# Designing a minibinder for a DUF1876 protein

The target is a DUF1876 domain-containing protein from Streptosporangiales.

Target sequence: MARDPYTYVTVSIRPAEPSRVWVSFCTPELDARAGVLESGRPFLDISSTAAGVTISTTGAGPVTAADLETARQIFNAAARYLADCERLHTTQATDGDPATSSSAPGGEAAA

Starting binder: SIDQEYIVTFLFRGKYIYVTIYDENGTVIFKKTYRRIISRPVTLIVTDEKIIIRINGEVIIID

Predicted starting complex, target first:
């Protein structure tokens, strides 16, 4: 049962503090791509027709050890997301009802 | 001057963009629906003094 796709952007603005942005991509029209800018900086881009997010090196500088660790964390999280999607999609197709599969992932805070 | 918390939301669904601004008490102080125009990005600029939104050639200022 497909629900209507959407993208939701929330910005929290506080006096004298940095603003906070939350982006929720709930759409099948989400593209992920990676590359290297002309400057030599690597990037990861995740976007829909509504909004885009680019992740790149700290301060637009050379790749640091921290940048590399961040890239590893993103890869691991994405791999887990894929595995969960595969598991749940298979379960839904097999018996027509959501299966008794365990809900092991972390928070359910996404909107 | 921005003297309180605000929450600005943009909901992109179908052919429309739903813009809502809440004050620190959760009261809606702005609410408008815009038709989505692919060649016109939505821009939000936040300064110490004001919140500026540009959407479909319209400019909204909260100060």
């Amino acid at each position: 049962m497909a629900r209507d796709p959407y993208t939701y952007v929330t910005v929290s603005i506080r006096p004298a503090e940095p603003s906070r942005v939350w982006v929720s991509f709930c759409t099948p029209e989400l593209d992920a791509r990676a590359g290297v800018l002309e400057s030599g900086r690597p990037f990861l881009d995740i976007s829909s027709t509504a909004a885009g997010v680019t992740i790149s090196t700290t301060g637009a500088g050379p790749v640091t050890a921290a940048d590399l660790e961040t890239a590893r964390q993103i890869f691991n999280a994405a791999a887990r997301y894929l595995a969960d999607c595969e598991r749940l999609h298979t379960t839904q197709a097999t018996d027509g009802d959501p299966a008794t599969s365990s809900s092991a992932p972390g928070g359910e805070a996404a909107a | 001057s921005i003297d309180q918390e605000y929450i600005v939301t943009f909901l992109f669904r179908g052919k429309y963009i739903y813009v809502t601004i809440y004050d620190e008490n959760g009261t809606v102080i702005f609410k408008k629906t815009y038709r989505r125009i692919i060649s016109r990005p939505v821009t939000l600029i936040v300064t110490d003094e004001k919140i500026i939104i540009r959407i479909n050639g319209e400019v909204i200022i909260i100060d």

All structures and binding effects here are computed rather than measured, and may be mistaken.

## The binder's first strand and the loop at position 36

Q: Binder Phe12 pairs its backbone with target Thr7 and packs against Thr7 and Ala50. Binder Arg36 hydrogen-bonds to target Thr49 and touches Ala50. Would you expect F12K/R36N to loosen the hold?

A: Yes, the predicted hold is far looser, with no reliable placement. Lysine may suit a largely nonpolar patch poorly.

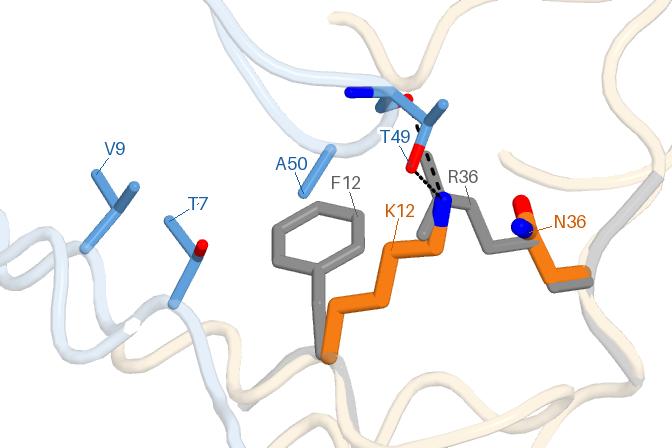
F12K/R36N near target Thr7, Thr49 and Ala50, with old side chains gray, new ones orange and target residues blue. Here and below, any dashes link polar atoms that lie close in one sampled model; the text counts only contacts that most of the models share.

Q: Binder Glu5 hydrogen-bonds to target Ser12 and forms a salt bridge with Arg14. Is E5D/F12I, which also replaces the ring beside target Thr7, worse at binding than the running best?

A: Yes, it is predicted to be worse. Ile12 keeps phenylalanine's contacts. Asp5 still touches target Arg14 but loses both polar links, perhaps because it is shorter.

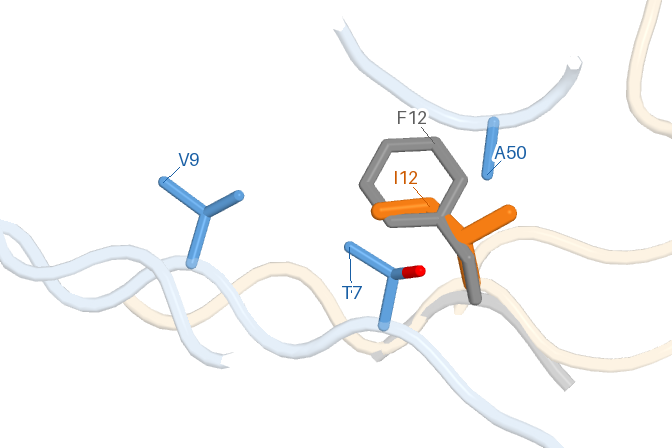
F12I beside target Thr7, Val9 and Ala50.

Q: Binder Gln4 grazes target Ile13 and Pro15, and binder Val8 pairs backbones with target Val11. Would you expect Q4V/V8M to destabilise the complex?

A: Yes, it is likely destabilised. Val4 only brushes target Ile13. Met8 adds packing on target Val11 and Ile13, but binder Thr9 loses target Thr10, so the longer side chain may disturb the pairing.

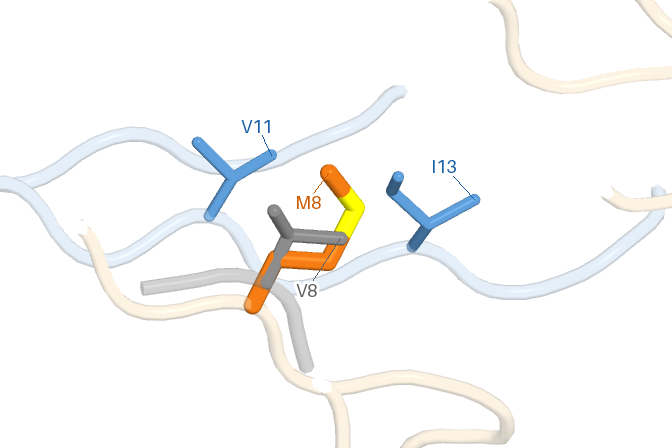
V8M beside target Val11 and Ile13.

Q: Binder Arg13 rests on target Tyr6, and binder Arg36 bonds to target Thr49. Would you expect R13K/R36F to weaken the grip?

A: No, the predicted grip is about the same, and the starting design stays. Lys13 touches target Asp4 and Tyr6, while Phe36 keeps Ala50 without the hydrogen bond, which therefore seems dispensable.

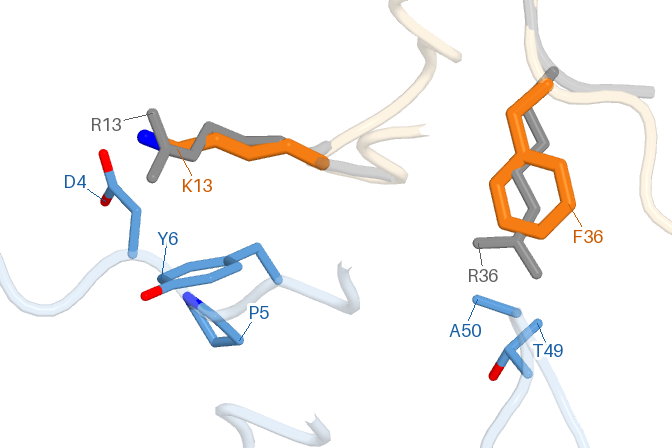
R13K/R36F near target Asp4, Tyr6, Thr49 and Ala50.

## Along the paired strands

Q: Binder Val8 pairs with target Val11, and binder Leu11 lies against target Tyr6 and Tyr8. Is V8E/L11I a worse binder than the running best?

A: Yes, it is predicted to be far worse, with no dependable bound arrangement. A charge beside hydrophobic target Val11 and Ile13 is a plausible cause, though Ile11 could contribute.

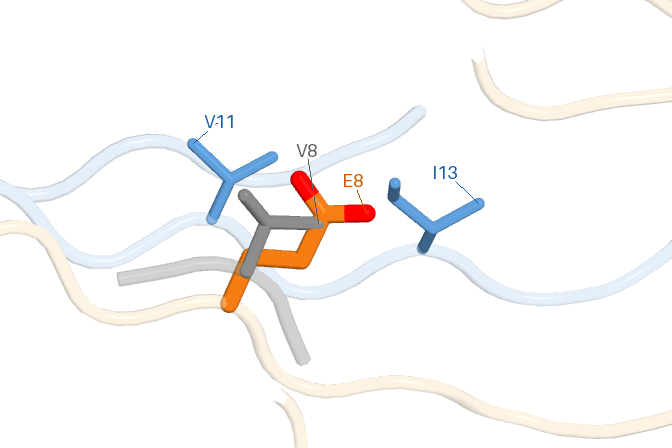
V8E beside target Val11 and Ile13.

Q: Binder Tyr6 pairs its backbone with target Ile13, as binder Phe12 does with target Thr7. Would you expect Y6E/F12Y to destabilise the complex?

A: Yes, likely severely, and its geometry becomes uncertain. Glutamate favors strands less than tyrosine does, and the added hydroxyl at 12 may not fit.

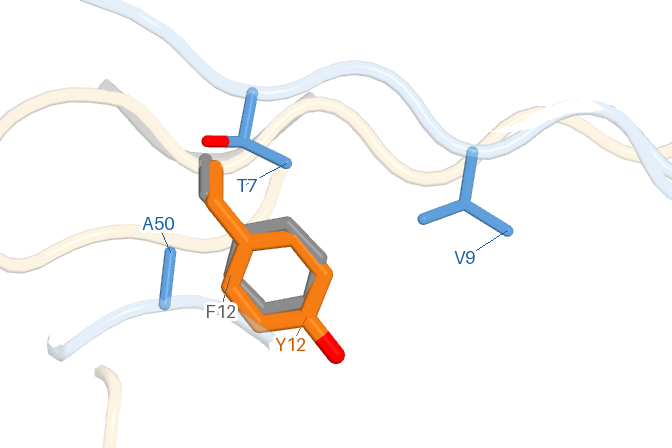
F12Y beside target Thr7, Val9 and Ala50.

Q: Binder Phe10 pairs with and packs against target Val9, while binder Phe12 covers target Thr7 and Ala50. Would you expect F10I/F12L to loosen the hold?

A: Yes, the modelled hold loosens greatly. Leu12 keeps the old contacts, but Ile10 retains only its backbone bond, suggesting that the ring's packing on target Val9 matters.

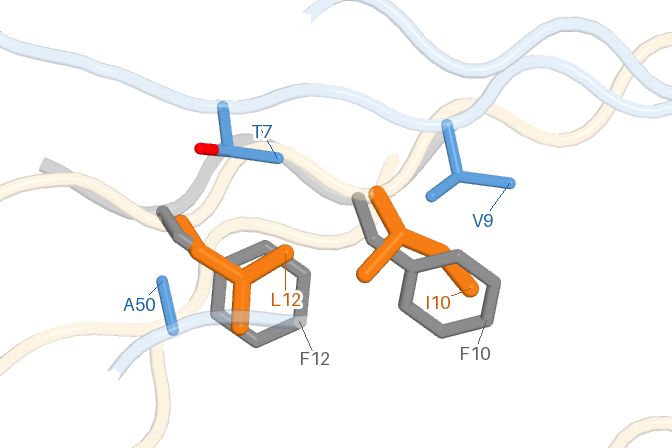
F10I/F12L beside target Thr7, Val9 and Ala50.

Q: Binder Thr9 touches target Tyr8 and Thr10, and binder Ile51 touches target Ile13. Does T9H/I51F bind worse than the running best?

A: No, it is predicted to be about equivalent and is not kept. His9 touches only target Tyr8, which binder Leu11 loses, and Phe51 keeps target Ile13. New contacts from binder Ile2 to target Pro15 and binder Ile7 to target Ser12 may compensate.

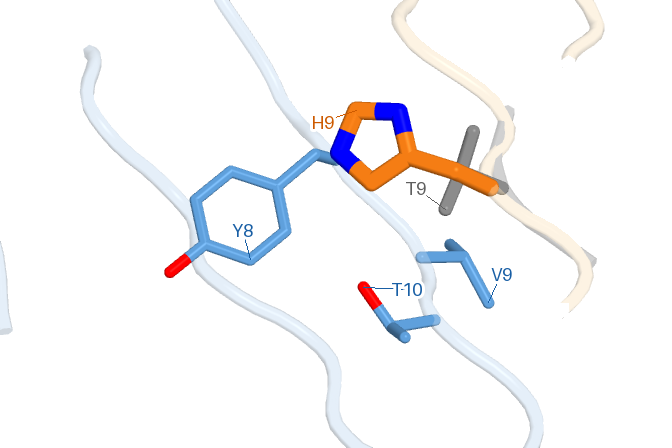
T9H beside target Tyr8, Val9 and Thr10.

Q: Binder Gln4 skims target Ile13 and Pro15, and binder Phe12 sits on target Thr7 and Ala50. Would you expect Q4P/F12H to destabilise the complex?

A: Yes, it is likely much less stable, and no convincing pose emerges. Histidine may be too polar here, or proline may constrain the loop awkwardly.

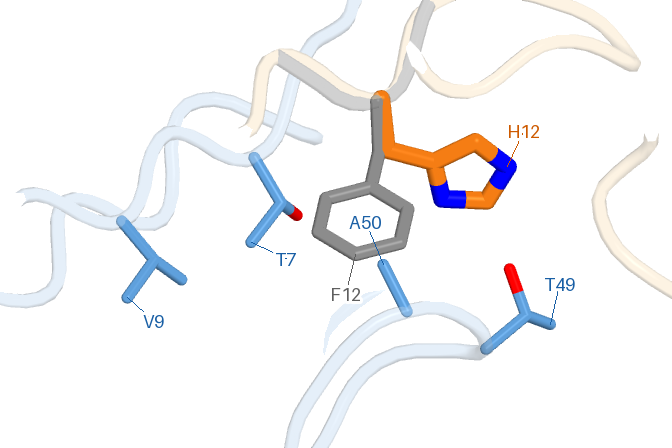
F12H near target Thr7, Val9, Thr49 and Ala50.

## The loops facing target Thr49 and Arg14

Q: Binder Arg36 contacts target Thr49 and Ala50, while binder Ile45 has no lasting target contact. Would you expect R36F/I45E to loosen the hold?

A: No, the predicted hold tightens, making this candidate the running best. Phe36 packs on both target residues, and Glu45 makes no steady contact. The ring plausibly suits their methyl groups, but R13K/R36F brought no gain, so Phe36 cannot take sole credit.

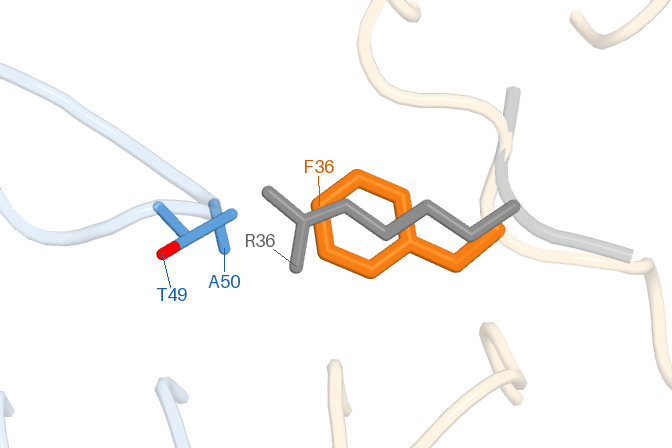
R36F beside target Thr49 and Ala50.

Q: Binder Leu11 touches target Tyr6 and Tyr8, and binder Phe36 covers target Thr49 and Ala50. Is L11M/F36Y worse at binding than the running best?

A: Yes, predicted binding is worse. Tyr36 keeps the packing and adds hydrogen bonds to the backbone of both residues, but Met11 loses target Tyr6. That loss, or the cost of stripping water from a hydroxyl, may outweigh the bonds.

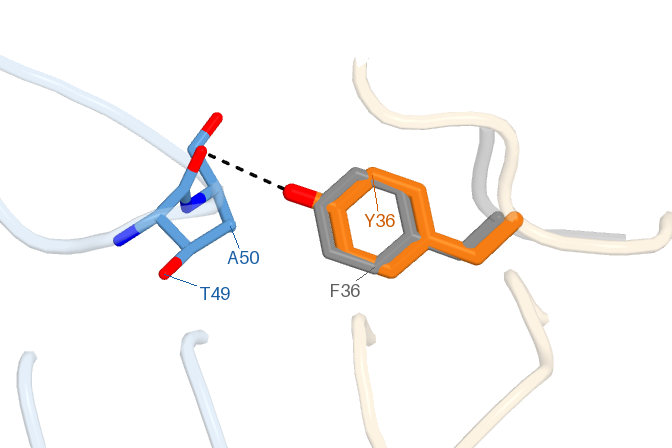
F36Y beside target Thr49 and Ala50.

Q: Binder Glu5 packs on and forms a salt bridge with target Arg14, while binder Val59 makes no steady target contact. Would you expect E5A/V59T to destabilise the complex?

A: No, it is likely stabilised, and both changes join the running best. Ala5 still touches target Arg14, and Thr59 has no steady contact either. Exposed salt bridges often contribute little, but the contacts do not explain the gain.

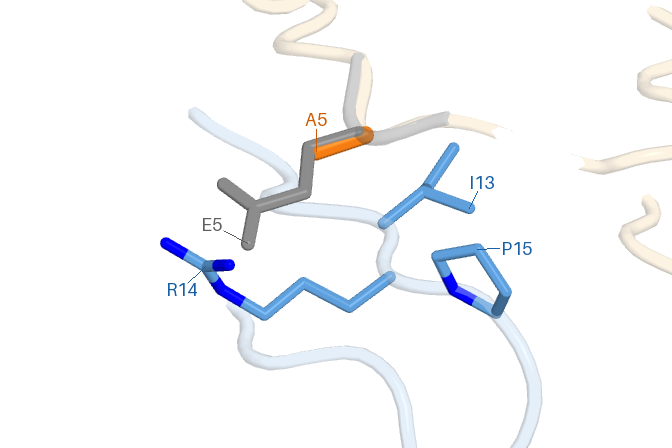
E5A near target Ile13, Arg14 and Pro15.

## The first strand and neighboring loops

Q: Binder Tyr6 pairs with target Ile13, and binder Phe10 pairs with and packs on target Val9. Would you expect Y6I/F10L to weaken the grip?

A: Yes, the computed grip is far weaker. Both new residues keep those contacts, leaving the drop unexplained, though the lost rings may have filled space or supported the binder's fold.

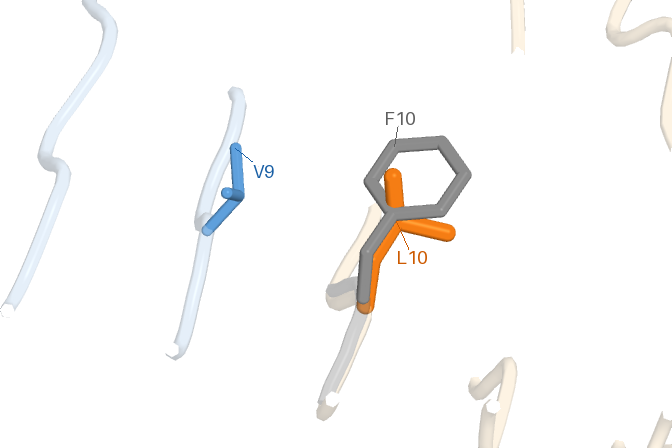
F10L beside target Val9.

Q: Binder Val8 and Phe12 make backbone bonds to target Val11 and Thr7, respectively. Is V8I/F12P a worse binder than the running best?

A: Yes, it is predicted to be far worse, with no trustworthy docking. Proline lacks a backbone amide hydrogen and probably disrupts the strand pairing.

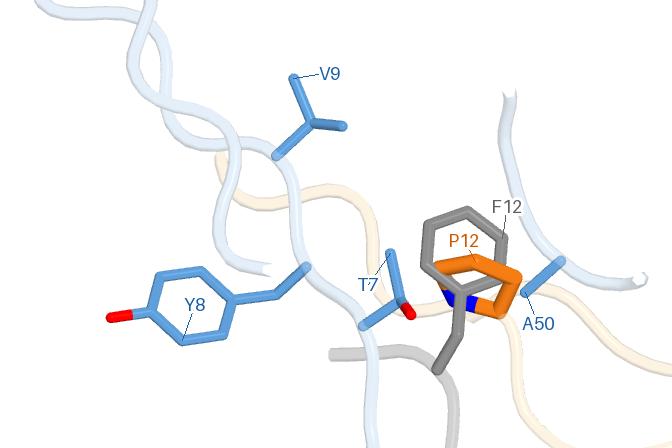
F12P near target Thr7, Tyr8, Val9 and Ala50.

Q: Binder Val8 pairs with target Val11, and binder Arg13 now rests on target Asp4 and Tyr6. Would you expect V8F/R13V to destabilise the complex?

A: Yes, it is likely destabilised. Phe8 keeps the pairing and reaches target Ile13, while Val13 only grazes target Asp4, Pro5 and Tyr6. Crowding at 8 or lost reach at 13 could be responsible.

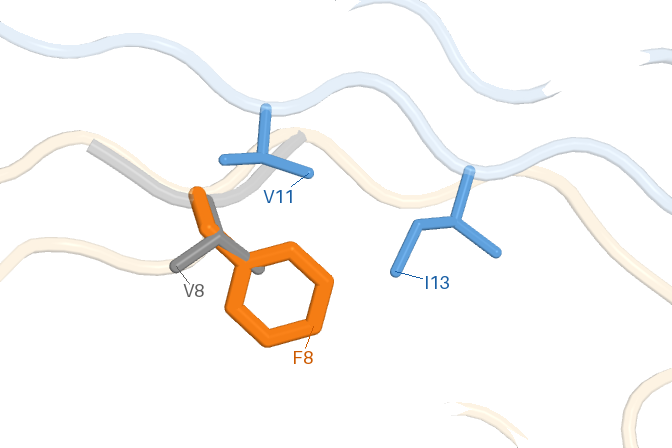
V8F beside target Val11 and Ile13.

Q: Binder Phe10 lies on target Val9, and binder Phe36 on target Thr49 and Ala50. Would you expect F10N/F36L to loosen the hold?

A: Yes, the predicted hold is far looser, and the binder's position is unresolved. Small, polar asparagine probably covers valine poorly, although the smaller Leu36 may share the blame.

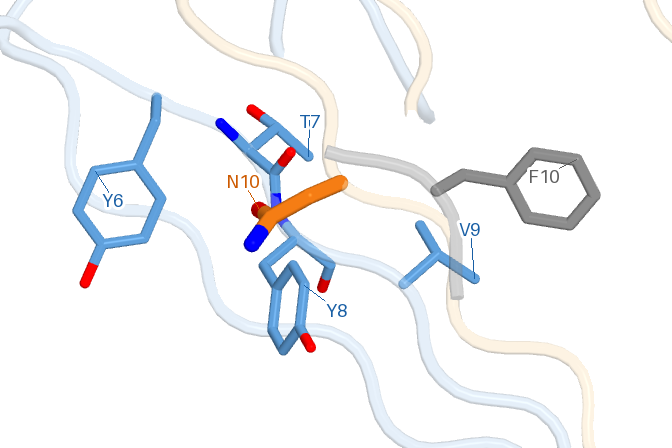
F10N, laid onto the earlier design's pose, near target Tyr6, Thr7, Tyr8 and Val9.

Q: Binder Phe12 contacts target Thr7 and Ala50, and binder Gly14 brushes target Pro5. Does F12I/G14P bind worse than the running best?

A: No, it is predicted to be about equivalent and is not kept. Ile12 preserves the contacts, Pro14 packs on target Pro5, and binder Arg13 bonds to target Asp4's backbone. These gains may offset the missing ring and binder Ile38's lost contact with target Thr49.

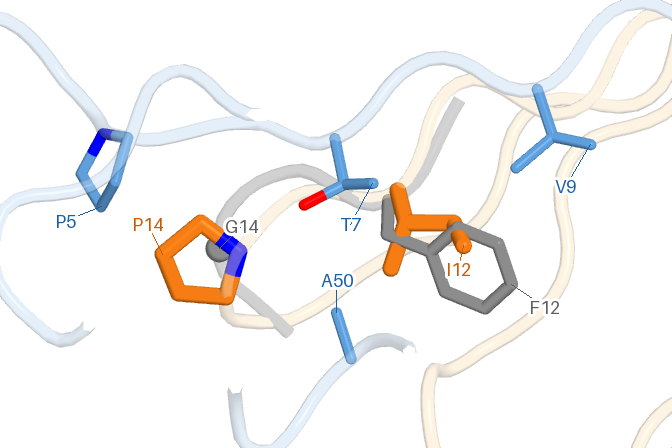
F12I/G14P near target Pro5, Thr7, Val9 and Ala50.

Q: Binder Ala5 touches target Arg14, while binder Ser39 has no lasting target contact. Would you expect A5E/S39G to destabilise the complex?

A: Yes, it is likely destabilised, even though Glu5 forms a salt bridge with target Arg14 and a hydrogen bond to Ser12. Those links may not repay their desolvation cost, or Gly39, also without steady contact, may make its loop too flexible.

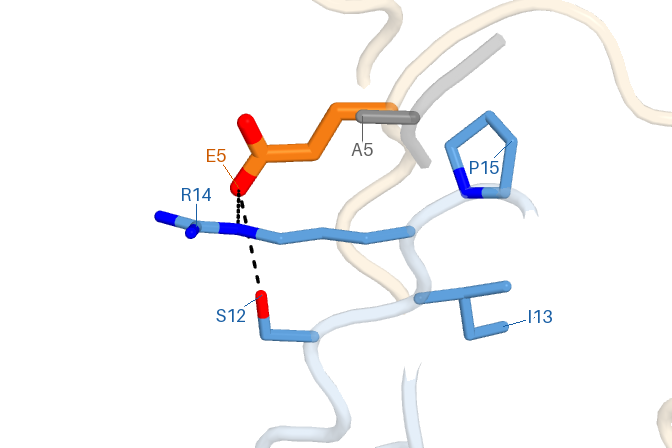
A5E near target Ser12, Ile13, Arg14 and Pro15.

## What this target wants

The best design carries E5A/R36F/I45E/V59T and is predicted to bind far better than the start.

Final binder: SIDQAYIVTFLFRGKYIYVTIYDENGTVIFKKTYRFIISRPVTLEVTDEKIIIRINGETIIID

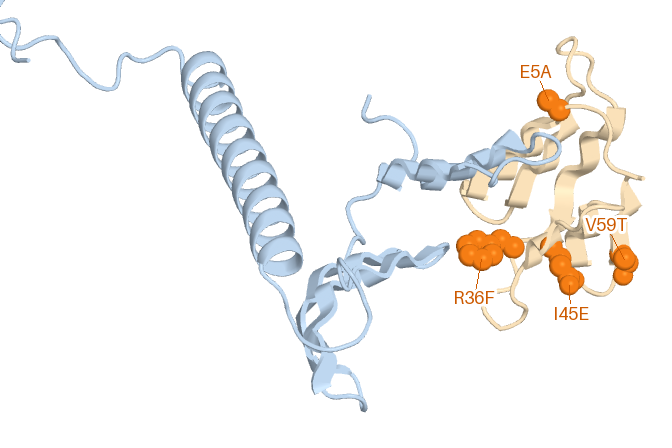
The final complex, with the target pale blue, the binder pale orange and side chains that differ from the start as orange spheres.

The predictions favor a binder strand whose positions 6, 8, 10 and 12 pair backbones with target Ile13, Val11, Val9 and Thr7. They favor keeping binder Tyr6, compact Val8, aromatic Phe10 and hydrophobic Phe12, where isoleucine can be tolerated alongside Pro14. Binder Thr9, Leu11 and a long side chain at 13 cover the strand's other face, around target Tyr6 and Tyr8.

Around this strand, the favored design sets hydrophobic binder Leu44, Val46 and Ile51 against target Val11 and Ile13, Phe36 and Ile38 at target Thr49, and small Ala5 beside target Arg14.

Because changes came in pairs, individual blame is uncertain. Still, the predictions argue against polar or charged residues at the four pairing positions, proline within the strand, extra bulk at 8 and loss of the ring at 10. They also give little reason to chase extra hydrogen bonds or salt bridges at the edges.